Nanobody variants against the ribosome-associated translation inhibitor RaiA

A glutamate sat on an exposed β-strand of RaiA, with an arginine nearby and nonpolar side chains around it. This patch of sheet and a neighboring lysine-rich helix made up the binding site on the target, a protein from a candidate division WOR-3 bacterium. All structures and binding effects described here were computed, not measured, and may be mistaken.

Target sequence: MELTITGRHFEVTPHLREYVEKKIKKITRYDHQILEGEIILFQDRAFDVAEGKIHSGHFLVTAIGHGKDMYEAVNDLTDKIIVQLEKHREKAQARRRHAHPEKPGQ

Starting nanobody (VHH): QVQLVESGGGLAQAGGSLRLSCAASGRTLSTLIMAWFRQPPGKEREFVAAGLGYFSFTYYADSVKGRFTISRDNAKNTVYLQMNSLKPEDTAVYYCAADDAIVIFDDEYLDYWGQGTQVTVSS

Backbone model:
Amino acid sequence: MELTITGRHFEVTPHLREYVEKKIKKITRYDHQILEGEIILFQDRAFDVAEGKIHSGHFLVTAIGHGKDMYEAVNDLTDKIIVQLEKHREKAQARRRHAHPEKPGQ
Amino acid sequence: QVQLVESGGGLAQAGGSLRLSCAASGRTLSTLIMAWFRQPPGKEREFVAAGLGYFSFTYYADSVKGRFTISRDNAKNTVYLQMNSLKPEDTAVYYCAADDAIVIFDDEYLDYWGQGTQVTVSS
């Protein structure tokens, strides 16, 4: 997986970069076909913000997380991505079953 | 809770332009992913465009690329869809939708939806 982490008027320290990489790596437990990710980190008034784009082989998940600090914002981002990956996988499996119905009795 | 209200629909001629608005309340645009979907007559709802809170990432369906532009006005907490070079196949009910995370193809994962605004493009 190729991961790009960019600060927008925000310094991405080595510790924060390592934390983001660790959290995004956990997302691969939910989708082994993740090819690349792009994460943008910035501050907006009262919140730290993490915006993310995760490209899996057949689809694209985008999410936004926020928090009182950047570690919390990254946690919020990854949690939201994981929820969407789980929902998408379940729906894709259900659609394939309906589009190609199995034989009776199986 | 997020509430979304679309406006700006109506009748247009082929080659013309319309601008749709989606006013959001309950949360600021900077914390949301905003998306536009449409449902043509007799067809399933389909993705049109999406953008993150600061629109660092924007996405468009192939059928509208180069003709439609998503934008925002944070002071009004409003997202826009500028529709240029309209075609009769753009006739649909247009919906604004929002969530914290979306899969760009699917309408089944978004929690918040507007009521829709009709766009009709005559040939």
């Amino acid at each position: 997986m190729e991961l790009t982490i960019t600060g927008r008027h925000f310094e991405v320290t080595p510790h924060l970069r390592e934390y983001v990489e660790k959290k995004i790596k956990k997302i691969t437990r939910y989708d082994h076909q993740i090819l690349e990710g792009e994460i943008i980190l910035f501050q907006d008034r009262a919140f730290d913000v993490a915006e993310g784009k995760i490209h899996s082989g057949h689809f694209l998940v985008t999410a936004i997380g926020h928090g009182k600090d950047m570690y919390e914002a990254v946690n919020d981002l990854t949690d939201k991505i994981i929820v969407q990956l789980e929902k998408h996988r379940e729906k894709a499996q259900a659609r394939r079953r309906h589009a190609h119905p199995e034989k009776p009795g199986q | 809770q997020v509430q979304l209200v679309e406006s700006g629909g109506g009748l247009a001629q082929a080659g013309g332009s319309l601008r749709l608005s989606c006013a959001a309340s309950g949360r600021t645009l900077s914390t949301l992913i905003m998306a536009w979907f449409r449902q043509p007559p007799g067809k399933e709802r389909e993705f049109v465009a999406a953008g993150l809170g600061y629109f660092s990432f924007t996405y468009y369906a192939d059928s509208v690329k180069g003709r439609f532009t998503i934008s925002r006005d944070n002071a009004k907490n409003t997202v826009y869809l500028q529709m240029n070079s309209l075609k009769p196949e753009d006739t649909a009910v247009y919906y604004c939708a929002a969530d914290d995370a979306i899969v760009i193809f699917d309408d089944e994962y978004l929690d918040y939806w507007g009521q829709g605004t009709q766009v009709t493009v005559s040939s």

Residues were numbered sequentially along each chain, without an antibody numbering scheme. In the starting model, the nanobody's CDR2 loop lay over the target's glutamate, E51. CDR3 paired backbone to backbone with the target strand carrying L60, T62 and I64, and reached the helix from K80 to R95. Every mutation was made in the binder, and each variant was compared with the baseline, the best design up to that point.

Variant 1. The mutations were L52→Y in CDR2 and D100→Y, D106→I and Y109→G in CDR3. L52 had packed against the target's E51 and T62, and D100 had formed a salt bridge with its K80 and a backbone hydrogen bond with I64. D106 had grazed target H88, and Y109 had rested on K91. Predicted binding was greatly reduced, and the starting design remained the baseline. No reliable bound arrangement emerged, so there were no new contacts to interpret. Crowding at position 52 and the removal of acids facing a basic helix were possible causes, but could not be separated.

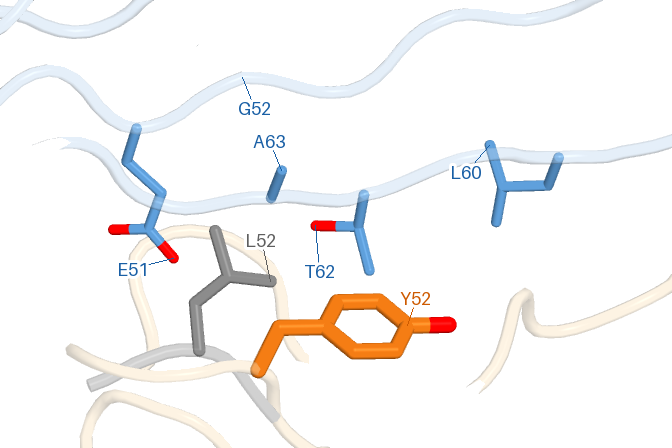
L52→Y near target E51, L60 and T62, with the old side chain in gray, the new one in orange and target residues in blue. The close-ups each come from a single predicted structure, whose polar contacts are dashed; the description keeps to bonds found in a majority of the models.

Variant 2. Y54→W and S56→F in CDR2 were combined with D100→E and E108→D in CDR3. Y54 had packed on the target's F42 and hydrogen-bonded to its D44, while S56 had hydrogen-bonded to R8 and E51. D100 had paired with target K80, and E108 with K91 and R95. The result was a predicted loss, and the variant was dropped. W54 kept the packing without the bond to D44, and F56 made no lasting contact. E100 preserved its salt bridge, while D108 reached only K91. Losing the hydroxyl that had linked two charged target residues made S56→F a plausible contributor.

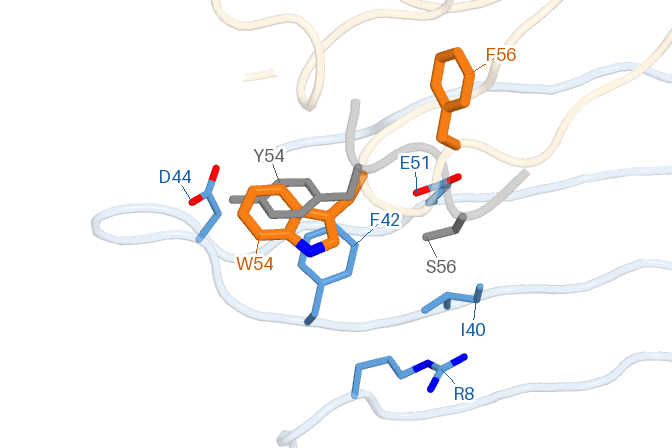
Y54→W and S56→F with target R8, I40, F42, D44 and E51.

Variant 3. The single mutation Y59→W changed a CDR2 tyrosine that had lain against the target's K53, L60 and T62. Predicted binding was essentially unchanged, so the baseline stayed. Tryptophan covered the same residues, although the binder's F57 lost touch with target E51 and G52. The surface apparently accepted a larger aromatic ring without rewarding it.

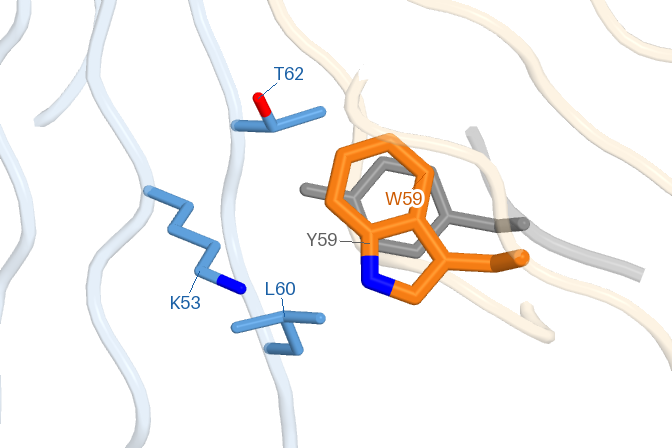
Y59→W with target K53, L60 and T62.

Variant 4. L52→T in CDR2 came with I102→A, E108→D and Y109→F in CDR3. L52 had packed on the target's E51 and T62, and I102 had met T62 through both backbone and side chain. E108 had paired with target K91 and R95, and Y109 had leaned on K91. Predicted affinity was much higher, and this became the baseline. T52 kept its packing and added a hydrogen bond to target E51, which also gained bonds from the backbone of binder G53 and S56. A102 retained the strand pairing, D108 held target K91, and F109 spread along Q84, K87, H88 and K91. Better hydrogen bonding around the glutamate and a broader fit on the helix probably helped, though no mutation was tested alone.

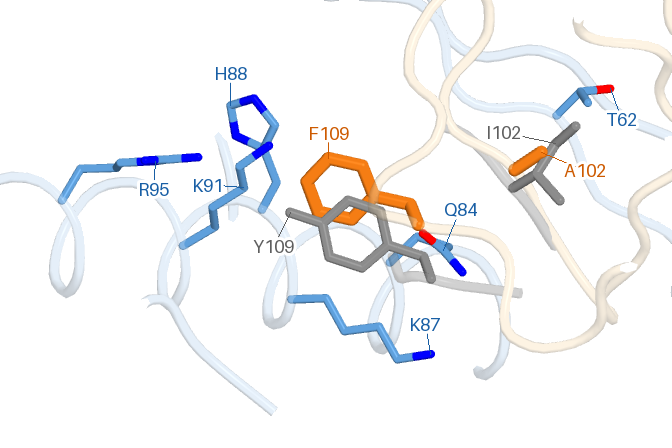
Y109→F and I102→A with target T62, Q84, K87, H88 and K91.

Variant 5. This variant carried F57→L in CDR2 and V103→L, D106→E and D111→Q in CDR3. F57 had covered the target's E38, I40, E51, G52 and K53, and V103 had touched its F59. D106 had formed a salt bridge with target K91, and D111 had brushed K87. There was no clear predicted gain or loss, and nothing was carried forward. L57 covered less of the sheet, L103 additionally reached target V61 and H88, E106 kept the salt bridge, and Q111 had no steady partner. Packing lost in one loop may have been offset in the other.

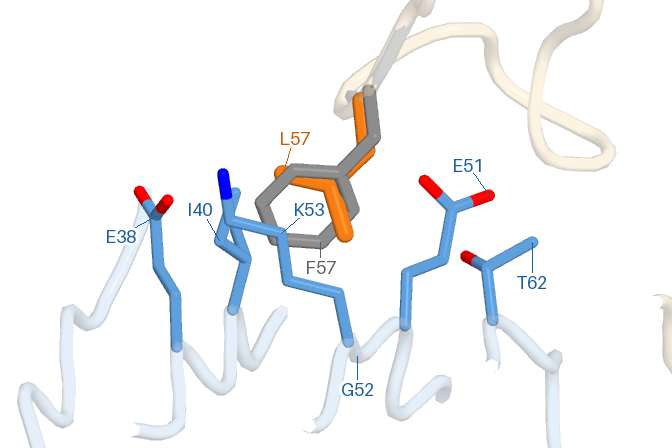
F57→L with target E38, I40, E51, G52 and K53.

Variant 6. F55→E replaced a CDR2 phenylalanine that had only skimmed the target's E51. Predicted affinity stayed about level, and the baseline was kept. The glutamate made the same marginal contact. That a ring could be exchanged for a charge suggested a side chain facing mostly solvent.

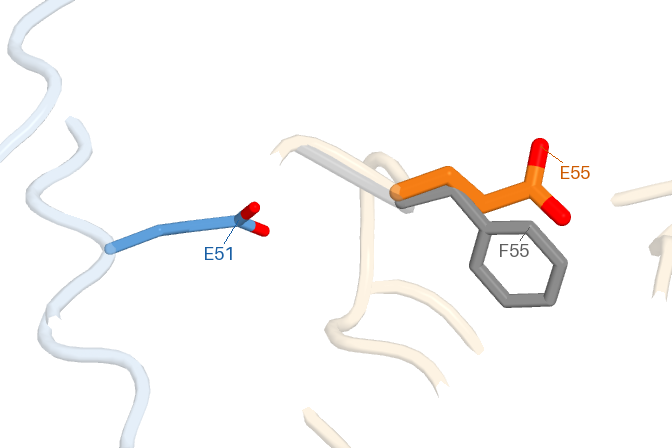
F55→E beside target E51.

Variant 7. Y54→K, F57→Y and Y59→E in CDR2 were joined by I104→V in CDR3. Y54 had packed on the target's F42, D44, V49, E51 and I64, and F57 on its surface from E38 to K53. Y59 had covered target K53, L60 and T62, with a hydrogen bond to T62, and I104 had touched L60 and T62. The variant was expected to be a much weaker binder and was set aside. K54 now packed only on target F42, Y57 only on K53, and E59 and V104 only on L60. Binder S56 also lost its bond to target R8. This broad retreat from the sheet was the likely cause.

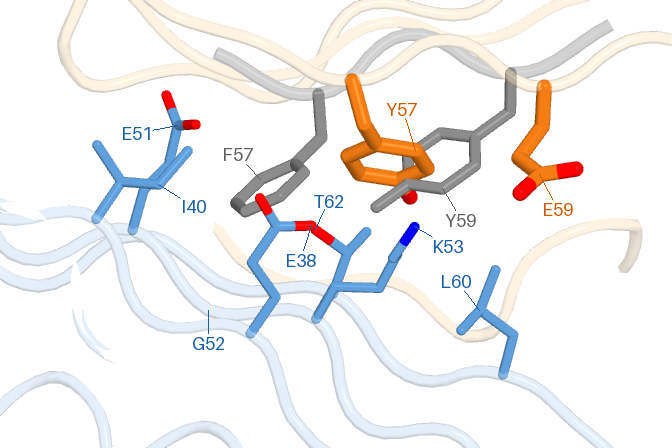
F57→Y and Y59→E with target E38, I40, K53, L60 and T62.

Variant 8. The mutations were T31→N and I33→N in CDR1, Y59→S in CDR2 and A101→S in CDR3. T31 had touched the target's H66, I33 its T62, A63 and I64, and Y59 its K53, L60 and T62. A101 had sat against target A63, K80 and Q84. Predicted binding was weaker, leaving the baseline in place. N31 gained a hydrogen bond to target H66, but N33 and S59 hardly reached the strand. S101 shifted toward target K80 and V83, and binder A102 lost its backbone bond to T62. Small polar groups seemed poor substitutes for nonpolar cover on this strand.

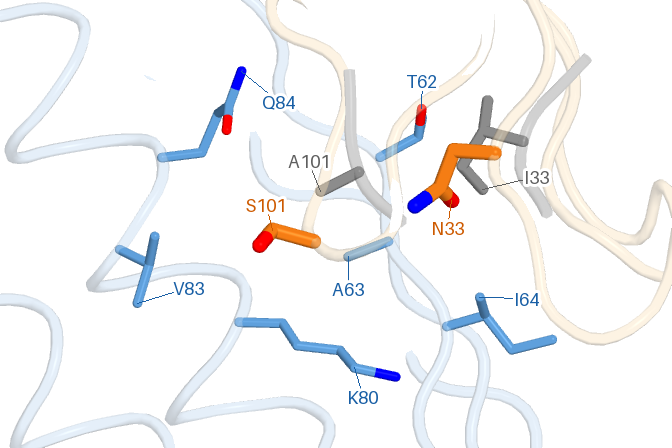
A101→S and I33→N with target T62, A63, I64, K80, V83 and Q84.

Variant 9. D99→N altered a CDR3 aspartate that had lightly touched the target's Q84 and K87. Predicted binding was improved, and N99 entered the baseline. The asparagine only grazed target Q84, while the backbone of binder D108 gained a hydrogen bond to K87. Local contacts did not explain the result. Removing one charge from a very acidic loop may have let it settle better against the helix.

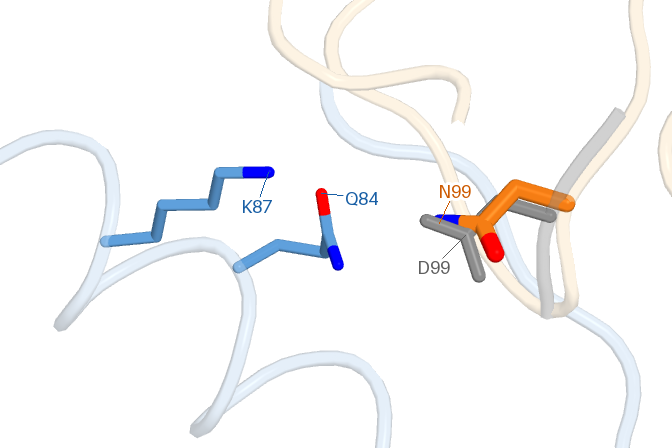
D99→N with target Q84 and K87.

Variant 10. T52→N changed the CDR2 threonine that had hydrogen-bonded to the target's E51 and packed on E51 and T62. Predicted affinity was lower, so threonine stayed. N52 bonded to target T62 instead and packed on T62 and I64, while binder G53 lost its backbone bond to E51. With only one mutation present, this suggested that a polar group was not enough, and that it had to be placed to meet the glutamate.

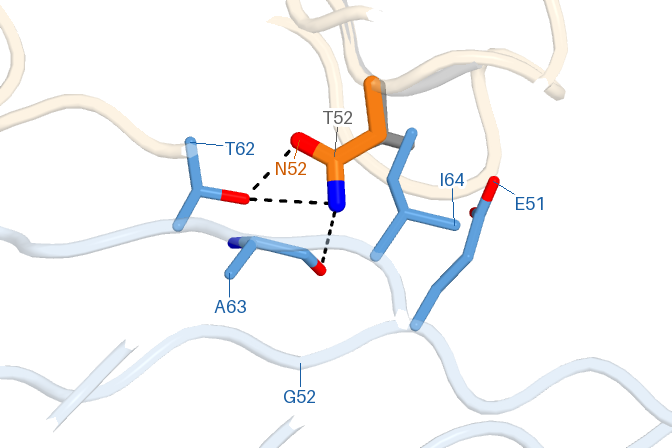
T52→N with target E51, T62 and I64.

Variant 11. I104→V and D107→P both lay in CDR3. I104 had paired with the backbone of the target's L60 and packed on L60 and T62, whereas D107 had had no stable partner. A predicted gain followed, and both mutations joined the baseline. V104 kept the same contacts, and P107 stayed clear of the target, so the interface offered no direct explanation. Proline restricts backbone motion and might have stiffened the loop in a suitable shape, but its effect was not isolated.

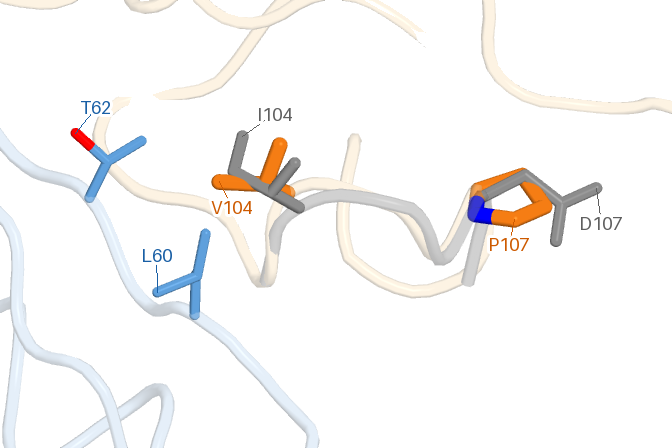
I104→V and D107→P with target L60 and T62.

Variant 12. T52→V in CDR2 was paired with V103→L in CDR3. T52 had hydrogen-bonded to the target's E51, and V103 had packed on its F59 and H88. Predicted binding was far weaker, and the variant was discarded. V52 still packed on target E51 but could not hydrogen-bond to it, and the bond from binder G53 disappeared too. L103 added contacts with target V61 and Q84. Valine resembles threonine in shape but lacks its hydroxyl, and L103 had appeared in the neutral variant 5, so the missing hydroxyl was the likelier cause.

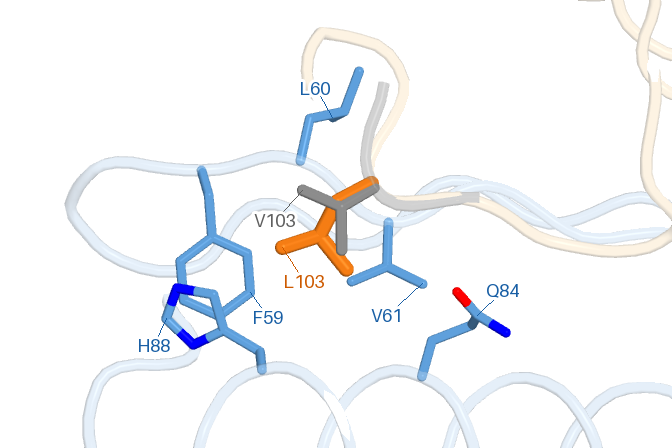
V103→L with target F59, V61, Q84 and H88.

Variant 13. This variant combined S30→V in CDR1, Y54→K and F57→L in CDR2, and V103→A in CDR3. S30 had brushed the target's I64 and H66, and Y54 had lain on the patch around its F42 and D44. F57 had spanned target E38 to K53, and V103 had touched F59 and H88. The predicted loss was large, and the baseline held. V30 reached target F42 and D44, and K54 formed a salt bridge with D44. However, L57 and A103 covered less surface, and binder G53 and S56 lost their backbone bonds to target E51. The new charge pair apparently could not make up for this loosening.

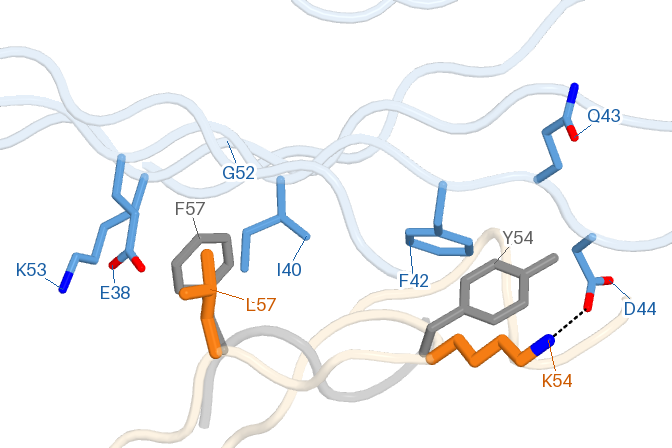
F57→L and Y54→K with target E38, I40, F42, D44 and K53.

Variant 14. T52→N and Y59→V in CDR2 came with D100→E and F109→Y in CDR3. T52 had bonded to the target's E51, and Y59 had covered its K53, L60 and T62. D100 had touched target K80, and F109 had lain along K87, H88 and K91. Predicted affinity fell sharply, and none of these mutations was kept. E100 formed a salt bridge with target K80, and Y109 hydrogen-bonded to H88. N52 again turned to target T62, and V59 touched only L60. The damage seen in variant 10 was probably compounded by losing the ring at position 59.

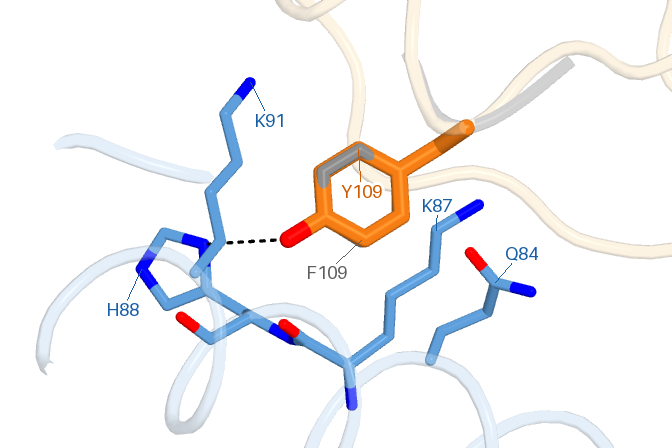
F109→Y with target K87, H88 and K91.

Variant 15. The mutations were L29→I in CDR1, Y54→G and F55→E in CDR2, and L110→Y in CDR3. Y54 had packed on the target's F42, D44, V49, E51 and I64 and hydrogen-bonded to D44. F55 had skimmed target E51, and neither leucine had made steady contact. This variant was expected to be a stronger binder and became the baseline. G54 gave up the tyrosine's packing, but its backbone bonded to target R8 as well as E51. E55 grazed those same residues, while I29 and Y110 stayed off the target. Binder D100 also regained its backbone bond to target I64. Glycine may have let the loop turn more easily around the charged pair, though the credit could not be assigned to it alone.

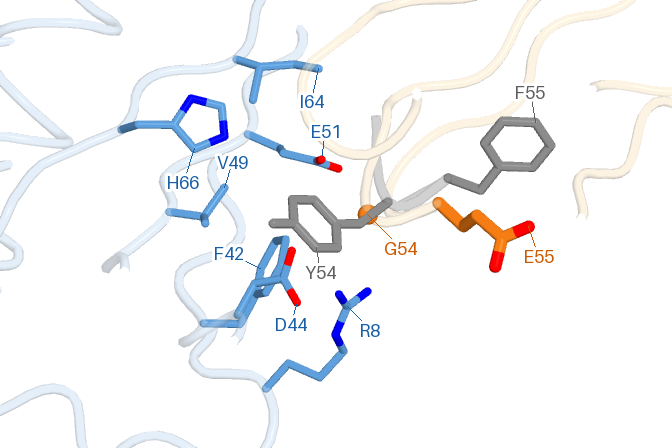
Y54→G and F55→E with target R8, F42, D44, E51 and I64.

Variant 16. G54→K and Y59→Q in CDR2 were combined with A102→F and V104→H in CDR3. G54 had bonded to the target's R8 and E51, and Y59 had covered its K53, L60 and T62. A102 and V104 had paired with the backbone of target T62 and L60, respectively. Predicted binding was much reduced, and the baseline was retained. The nanobody shifted on the target, with F102 moving to target A63 and Q84, H104 barely reaching the helix, and both losing their strand pairing. K54 formed a salt bridge with target E51 and Q59 kept a bond to T62, but binder G53 let go of E51. Bulky rings in the paired segment probably helped displace the binder.

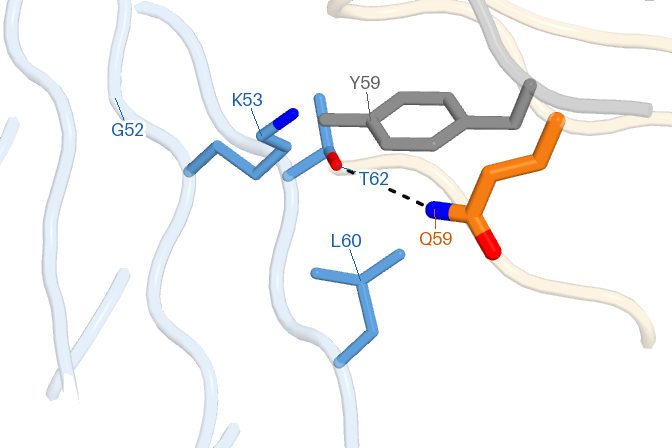
Y59→Q with target K53, L60 and T62.

The best design overall was variant 15, which accumulated the mutations of variants 4, 9, 11 and 15. Its predicted binding was much stronger than that of the starting nanobody, and its interface was modelled with confidence.

Final nanobody: QVQLVESGGGLAQAGGSLRLSCAASGRTISTLIMAWFRQPPGKEREFVAAGTGGESFTYYADSVKGRFTISRDNAKNTVYLQMNSLKPEDTAVYYCAANDAAVVFDPDFYDYWGQGTQVTVSS

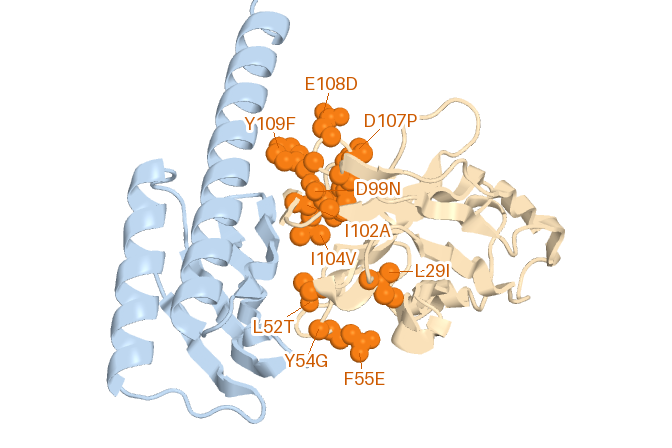
The whole final complex, with the target in pale blue, the binder in pale orange and side chains that differ from the start as orange spheres.

The predictions favored a CDR2 that surrounded the target's E51 and R8 with hydrogen bonds, using the hydroxyls of T52 and S56 and the backbone from G53 to S56. Threonine at binder position 52 had the clearest support, and position 54 needed no side chain in the best design. Nonpolar cover of the sheet came from binder I33, F57 and an aromatic residue at 59. In CDR3, the models favored compact nonpolar residues from 101 to 104, with the backbone paired to target L60, T62 and I64. Against the helix, binder F109 packed on target K87 and H88, D106 and D108 paired with K91, and neutral asparagine was preferred to aspartate at binder position 99.

The changes to avoid, mostly inferred from combined mutations, were asparagine or valine at binder position 52, lysine at 54, a ring at 56, nonaromatic residues at 59, a polar residue at 33, and rings at 102 and 104. New salt bridges did not rescue predicted binding when the hydrogen bonds around target E51 or the strand pairing were disrupted.